Recognition of a loop tryptophan on an MmcQ/YjbR family protein

A tryptophan in a surface loop is the most distinctive residue of this site, offering a binder a broad indole ring and an NH group that can donate a hydrogen bond. It belongs to an MmcQ/YjbR family DNA-binding protein from Alphaproteobacteria, possibly one domain of it, and the binder is a helical minibinder of 64 residues. All structures here are models, and every effect on binding is a computed judgment rather than a measurement.

Target sequence: MSDVNSIFERLKLLAVQAGLPEVEQSTHYGTPALKVGGKAFVSVKNDETIVLAVPIDEKERLIEMAPDIYFQTDHYRGWPSLPVRIDEISDDELKMRLVAAWRFRAPKKLAATYQG

Starting binder: SRLEELLEEAGRIFLRLARENGSDEEVTDAFEDFIERVFPLVPPEDRELAEDVLFRVHREFMAQ

Predicted complex (target, then binder):
Amino acid sequence: MSDVNSIFERLKLLAVQAGLPEVEQSTHYGTPALKVGGKAFVSVKNDETIVLAVPIDEKERLIEMAPDIYFQTDHYRGWPSLPVRIDEISDDELKMRLVAAWRFRAPKKLAATYQG
Amino acid sequence: SRLEELLEEAGRIFLRLARENGSDEEVTDAFEDFIERVFPLVPPEDRELAEDVLFRVHREFMAQ
């Protein structure tokens, strides 16, 4: 079972590999998080779960496509936040999700410069 | 509990003020910032409860 620190290191590495600019290491509601423009786009909820920033209308599609990876609880209903089972998601898919989350939270001028 | 009641009241007040000129997205964004500011004031052992309470308050507010 991965621990929170190793999960956060995995997220940081994937963000670097994707070339995401202006990523800040921080906390979000007391958990390790990556932020852009002061907004968290991913955080490590616990040793099993990360939470990604995802537009509300996209959450249902992701859960439908891969319910063993993406899920929802009433806690996150109505929020642009999606729980992810960290041990079920591949590095390739997680990298794509980190790019999408970063684009979602980044200031529009910054997002327009990214050639990902 | 007293913490739960305080968080409920503070959260409802904040949401009512944010709603005055905000879209659903703007209200939710402002409330995320509010929660970020409150969390350091909450003892670590109570943070899961605080999150649950504040997320519930938001969910109930947005459902009306």
């Amino acid at each position: 079972m991965s621990d929170v620190n190793s999960i956060f290191e995995r997220l940081k590495l994937l963000a670097v590999q994707a070339g995401l600019p202006e990523v800040e290491q921080s906390t979000h509601y007391g958990t390790p998080a990556l932020k852009v423009g002061g907004k968290a786009f991913v955080s490590v909820k616990n040793d099993e779960t990360i939470v990604l920033a995802v537009p509300i209308d996209e959450k249902e599609r992701l859960i439908e496509m891969a319910p063993d990876i993406y899920f929802q609880t009433d806690h996150y209903r109505g929020w642009p936040s999606l729980p992810v089972r960290i041990d079920e998601i591949s590095d390739d898919e997680l990298k794509m999700r980190l790019v999408a989350a970063w684009r979602f939270r980044a200031p529009k001028k910054l997002a327009a410069t990214y050639q990902g | 509990s007293r913490l739960e009641e305080l968080l409920e009241e503070a959260g409802r007040i904040f949401l009512r003020l944010a709603r005055e000129n905000g879209s659903d997205e703007e209200v939710t964004d402002a409330f995320e910032d509010f929660i970020e500011r409150v969390f350091p004031l909450v003892p670590p052992e109570d943070r899961e409860l605080a999150e649950d309470v504040l997320f519930r308050v938001h969910r109930e507010f947005m459902a009306q």

The tryptophan is Trp79, accompanied on the target by Tyr29 in another loop and the helical His75 and Tyr76. From the binder's second helix, Thr28, Phe31, Glu32 and Ile35 lie against Trp79, while Ile35, Glu36 and Phe39 meet Tyr29. Acidic residues on that helix pair with the target's Lys35, Lys39 and Arg105. The binder's third helix contributes Glu51, Asp52, Phe55, His58 and Arg59. Each candidate is made from the parent, the best design so far, and compared with it.

The first candidate, E51L, is computed to bind about as well as the parent. The binder's Glu51 forms a salt bridge with the target's Lys45 and both hydrogen bonds to and rests against His75. Leucine gives these up and leans on the target's Tyr29, while binder Phe55 slips off Tyr76. New nonpolar contact may offset the polar losses, and the parent stays.

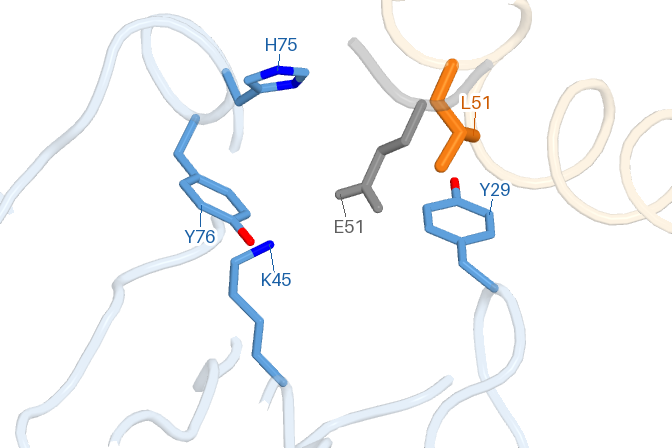
E51L beside target Tyr29, Lys45 and His75, with the old side chain gray, the new one orange and the target's residues blue. In every panel, a dashed line is a polar contact in that particular model; the discussion ignores those that don't recur across predictions.

In the presence of E32W+F55Y, predicted binding is diminished. In the parent, Glu32 touches the target's Trp79 and pairs with Arg105, and Phe55 sits among Tyr29, His75, Tyr76 and Trp79. The candidate cannot be placed reliably on the target. Losing a charge or crowding the aromatic cluster could be responsible, but the two substitutions cannot be judged separately.

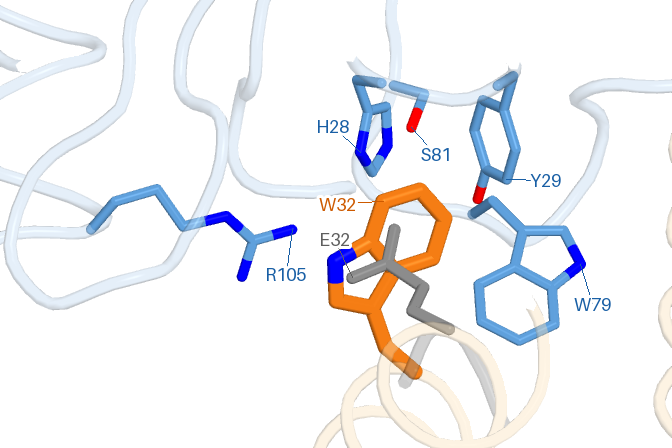
E32W with target Tyr29, Trp79 and Arg105.

E51A reads as a loss for predicted binding, and it too yields no trustworthy bound structure. Alanine cannot reproduce the glutamate's interactions with the target's Lys45 and His75. Since leucine also lacks the charge and is tolerated, the likely requirement is a side chain long enough to reach the target.

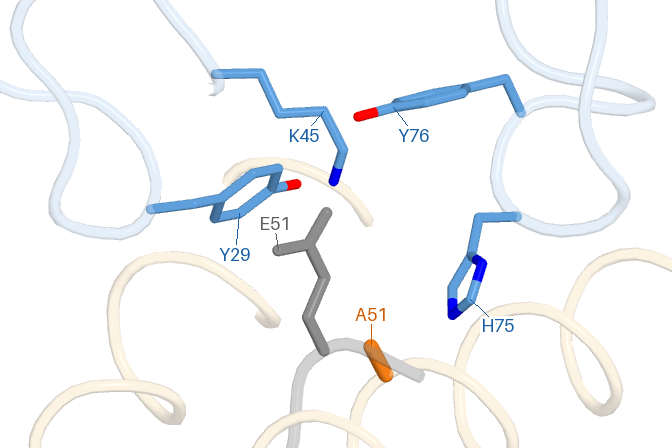
E51A with target Tyr29, Lys45 and His75.

Against the parent, E36W+H58F is computed to be unfavorable. The binder's Glu36 hydrogen bonds to the target's His28, pairs with Lys35 and lies against His28 and Tyr29, while His58 touches and hydrogen bonds to Trp79. Both become larger and less polar, but the modelled complex is too uncertain to show what either does.

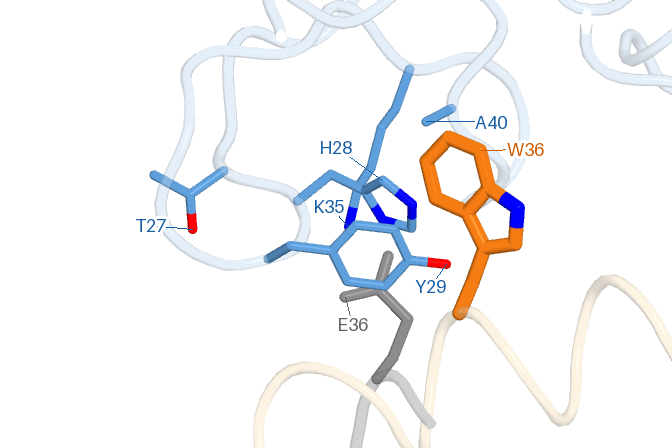
E36W with target His28, Tyr29 and Lys35.

With E36A, modelled binding also appears weaker, again without a dependable placement. A methyl group can replace neither the glutamate's polar bonds to the target's His28 and Lys35 nor much of its surface against Tyr29. This candidate cannot tell which loss matters more, and the starting design remains the parent.

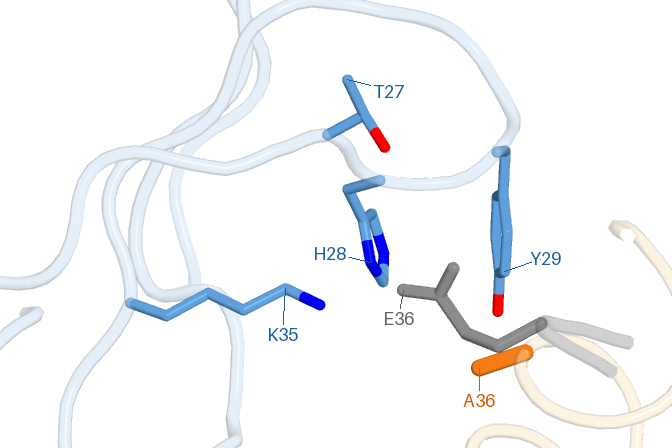
E36A with target His28, Tyr29 and Lys35.

R47Y amounts to a large gain in predicted binding. Arg47, on the binder's third helix, has no lasting contact with the target, whereas tyrosine settles against Gly30, next to Tyr29. Glycine leaves the backbone exposed for a flat ring to cover, which plausibly extends the interface. Although binder Asp52 loses its hydrogen bond to the target's His75, this candidate becomes the parent.

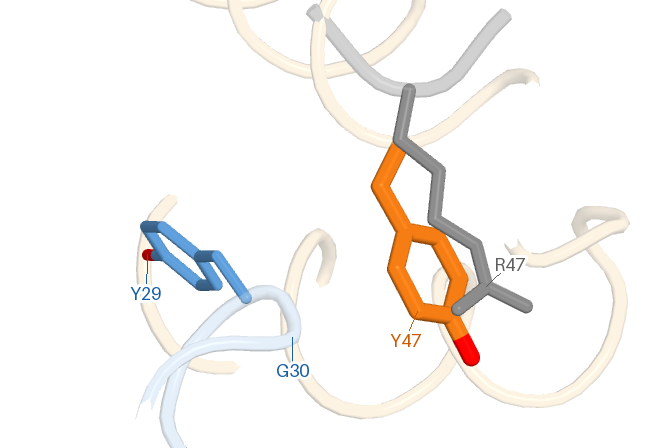
R47Y with target Tyr29 and Gly30.

H58F, now on its own, is computed to bind less well than the new parent. Phenylalanine still touches the target's Trp79 but cannot make the histidine's hydrogen bond. Binder Thr28 also leaves Trp79, and Phe55 leaves Tyr29. New contacts elsewhere, including a salt bridge from binder Glu48 to the target's Lys45, apparently do not compensate. The smaller, polar ring seems the better fit.

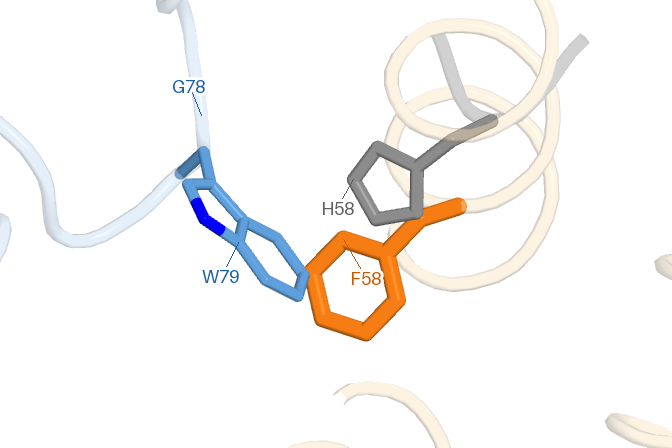
H58F with target Gly78 and Trp79.

In the presence of I35M, predicted binding falls sharply. The binder's Ile35 touches both Tyr29 and Trp79 of the target, and so does methionine. Binder His58 loses its hydrogen bond to Trp79 while Asp52 engages His75, changes that hardly explain so large a drop. Perhaps the compact, branched isoleucine holds the two rings in a way a flexible chain cannot.

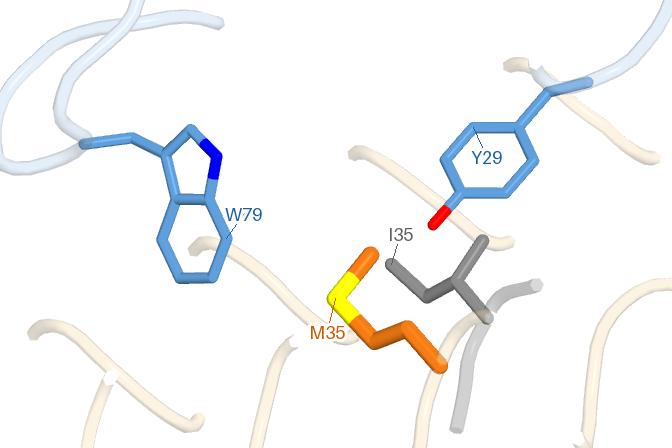
I35M with target Tyr29 and Trp79.

F55L registers as a loss for modelled binding. Leucine keeps the phenylalanine's contacts with the target's His75, Tyr76 and Trp79 but no longer reaches Tyr29. Binder Glu36 also comes off Tyr29 and His58 loses its hydrogen bond, although Thr28, Tyr47 and Asp52 gain contacts. A smaller aliphatic group probably fills this aromatic hollow less completely.

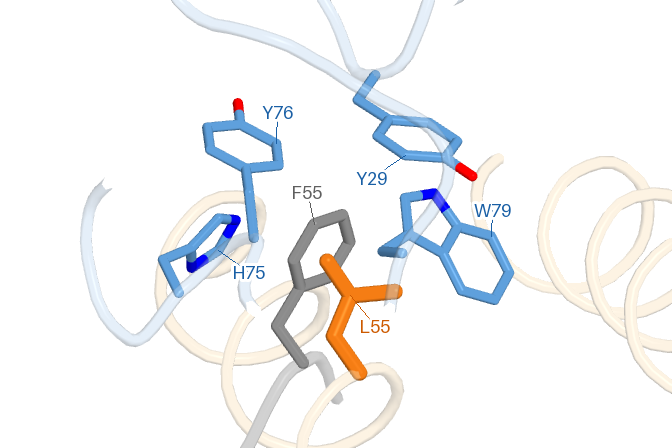
F55L with target Tyr29, His75, Tyr76 and Trp79.

Set against the same parent, F55M is also computed to be unfavorable. Methionine, like leucine, meets the target's His75, Tyr76 and Trp79 and misses Tyr29. Added contacts from binder Glu32 to His28 and from Asp52 to His75 do not rescue it. Together these candidates suggest that the ring's shape matters beyond its hydrophobicity, and Phe55 stays.

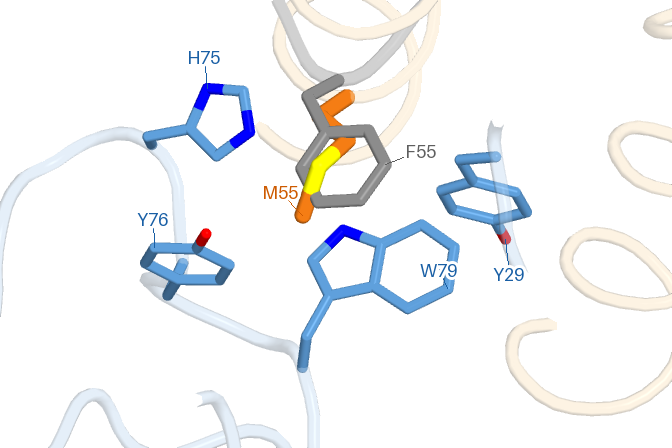
F55M with target Tyr29, His75, Tyr76 and Trp79.

With E32R, predicted binding is greatly diminished. Arginine still lies against the target's Trp79, and now against Lys39, but the salt bridge to Arg105 gives way to a positive charge close to both Lys39 and Arg105. Binder Asp33 and Glu36 lose their salt bridges too, and Glu36 leaves Tyr29. Repulsion from this basic patch is the likely cause.

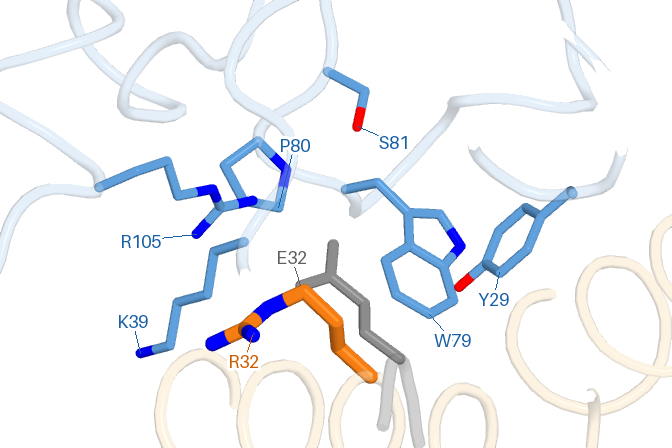
E32R with target Lys39, Trp79 and Arg105.

L6E+F39M comes out as a gain for predicted binding and becomes the parent. Position 6, on the binder's first helix, has no persistent target contact before or after, and Met39 rests on the target's Tyr29 as Phe39 does. Around them, binder Tyr47 shifts from Gly30 to Tyr29, Glu36 moves its hydrogen bond from His28 to Tyr29, Thr28 reaches Pro80, and Glu51 releases Lys45. The rearrangement around Tyr29 may help, but neither substitution can be credited alone.

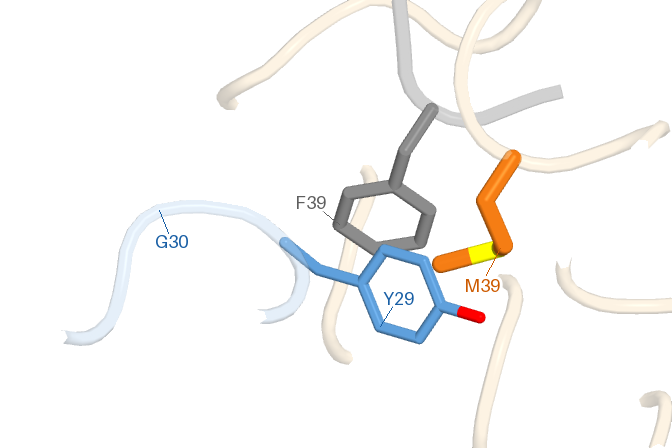
F39M with target Tyr29 and Gly30.

Compared with this parent, E36I is computed to leave binding about level. The glutamate's hydrogen bond and packing with the target's Tyr29 disappear, as does its salt bridge with Lys35, and isoleucine only grazes Tyr29, Gly38 and Lys39. The contacts do not explain this tolerance. Alanine's earlier result may reflect its small size or its different parent, but the charge seems dispensable here. Glu36 is kept.

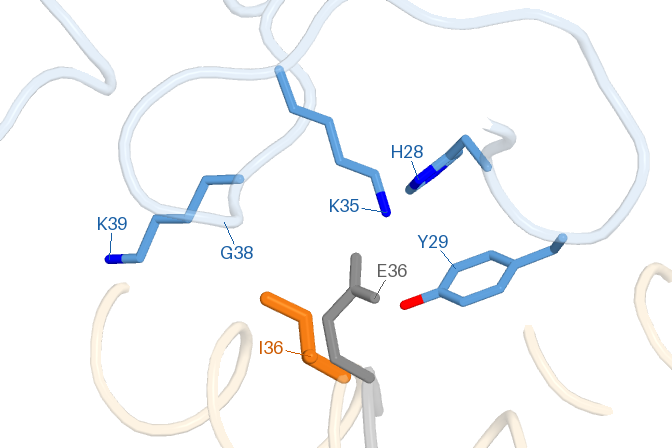
E36I with target Tyr29, Lys35, Gly38 and Lys39.

In the presence of H58Y, modelled binding is reduced. Histidine in this parent simply rests on the target's Trp79, and tyrosine touches Gly78 as well. Binder Asp29 gains a backbone hydrogen bond with Lys39, but Thr28 loses Trp79 and Pro80, and Asp52 stops packing on His75. Both larger rings tried at position 58 cost Thr28 its contact with the tryptophan, which suggests that size matters more than the histidine's hydrogen bond.

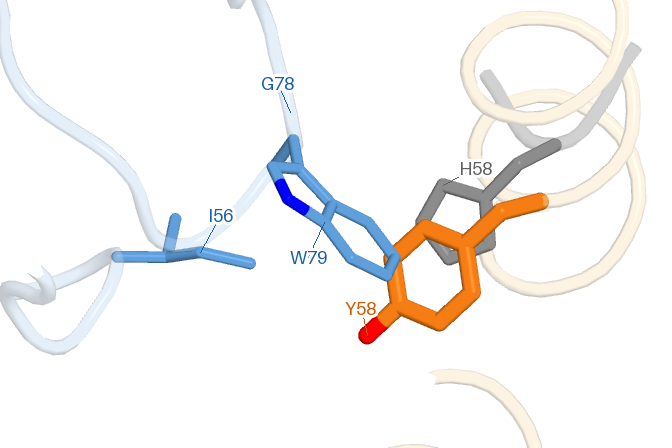
H58Y with target Gly78 and Trp79.

Y47Q counts as a loss for predicted binding. Where the tyrosine lies against the target's Tyr29, glutamine only brushes it. Binder Glu51 moves onto Tyr29, but Glu36 loses its polar bonds to Tyr29 and Lys35. A slender amide is probably a poor replacement for a broad ring.

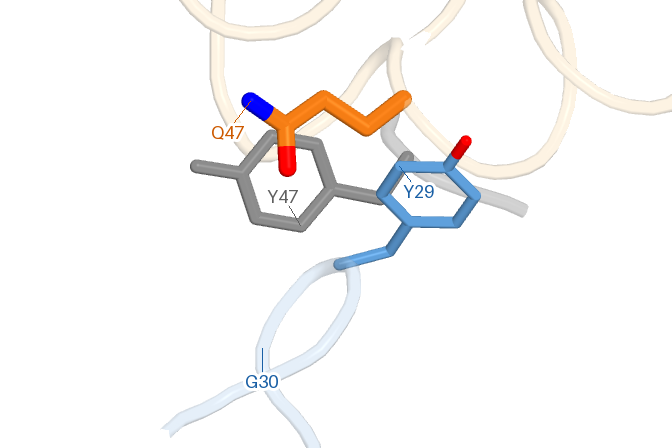
Y47Q with target Tyr29 and Gly30.

Y47L is computed to bind far less well than the parent, and no convincing bound arrangement emerges. Nonpolar character alone evidently does not reproduce the tyrosine's contact with the target's Tyr29. With arginine, glutamine and leucine all predicted to be poorer, a flat aromatic side chain seems to suit this position.

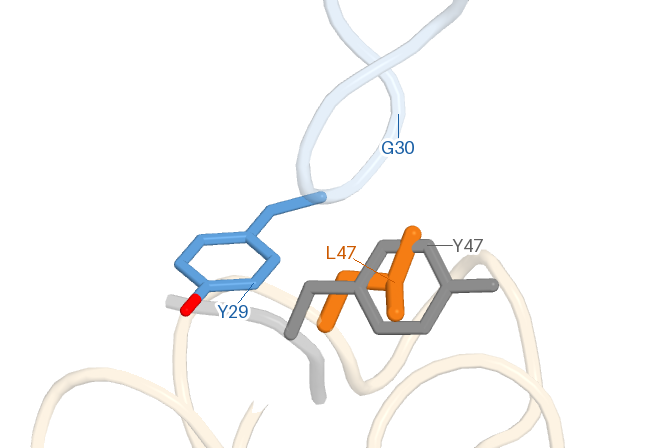
Y47L with target Tyr29 and Gly30.

With E32D, predicted binding is enhanced. Aspartate keeps the negative charge and the contact with the target's Trp79, but pairs with Lys39 instead of Arg105. Binder Asp29 also gains a backbone hydrogen bond with Lys39. The shorter side chain appears to gather the acidic residues more closely around this lysine, and the substitution is retained.

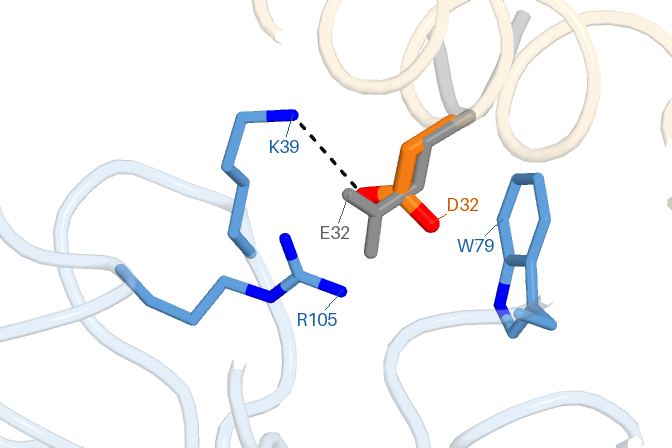
E32D with target Lys39, Trp79 and Arg105.

This last candidate is the best overall. It carries L6E+E32D+F39M+R47Y, has a confidently modelled interface, and is predicted to bind far better than the starting design.

Final binder: SRLEEELEEAGRIFLRLARENGSDEEVTDAFDDFIERVMPLVPPEDYELAEDVLFRVHREFMAQ

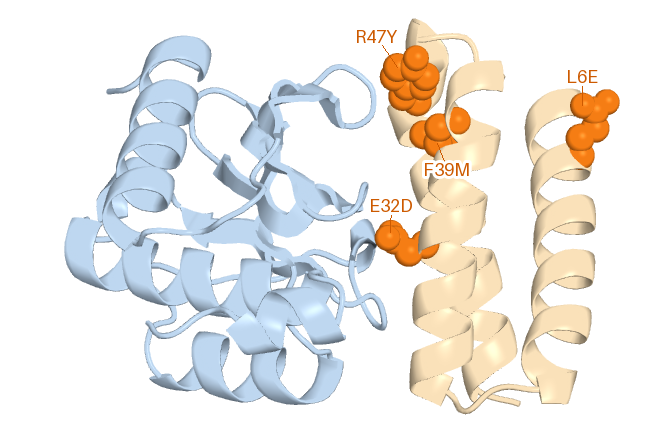
The final complex, with the target pale blue, the binder pale orange and the side chains that differ from the start as orange spheres.

The predictions favor a binder that fits closely around the target's Trp79 and Tyr29. Branched Ile35 spans the two, with Thr28, Phe31 and the compact His58 around the tryptophan, and Phe55 lies against it and the target's His75 and Tyr76. At binder position 47 they favor tyrosine, facing the loop that holds Tyr29 and Gly30. Met39 also serves against Tyr29, though its benefit is seen only together with Glu6.

They also favor negative charge opposite the target's Lys39, supplied by binder Asp29, Asp32 and Asp33, with aspartate preferred to glutamate at position 32. Binder positions 36 and 51 appear more forgiving, accepting isoleucine and leucine respectively in place of glutamate, but alanine fares worse at both. The other choices the predictions discourage are a positive charge at 32, methionine at 35, a nonaromatic side chain at 47 or 55, and a larger ring at 58.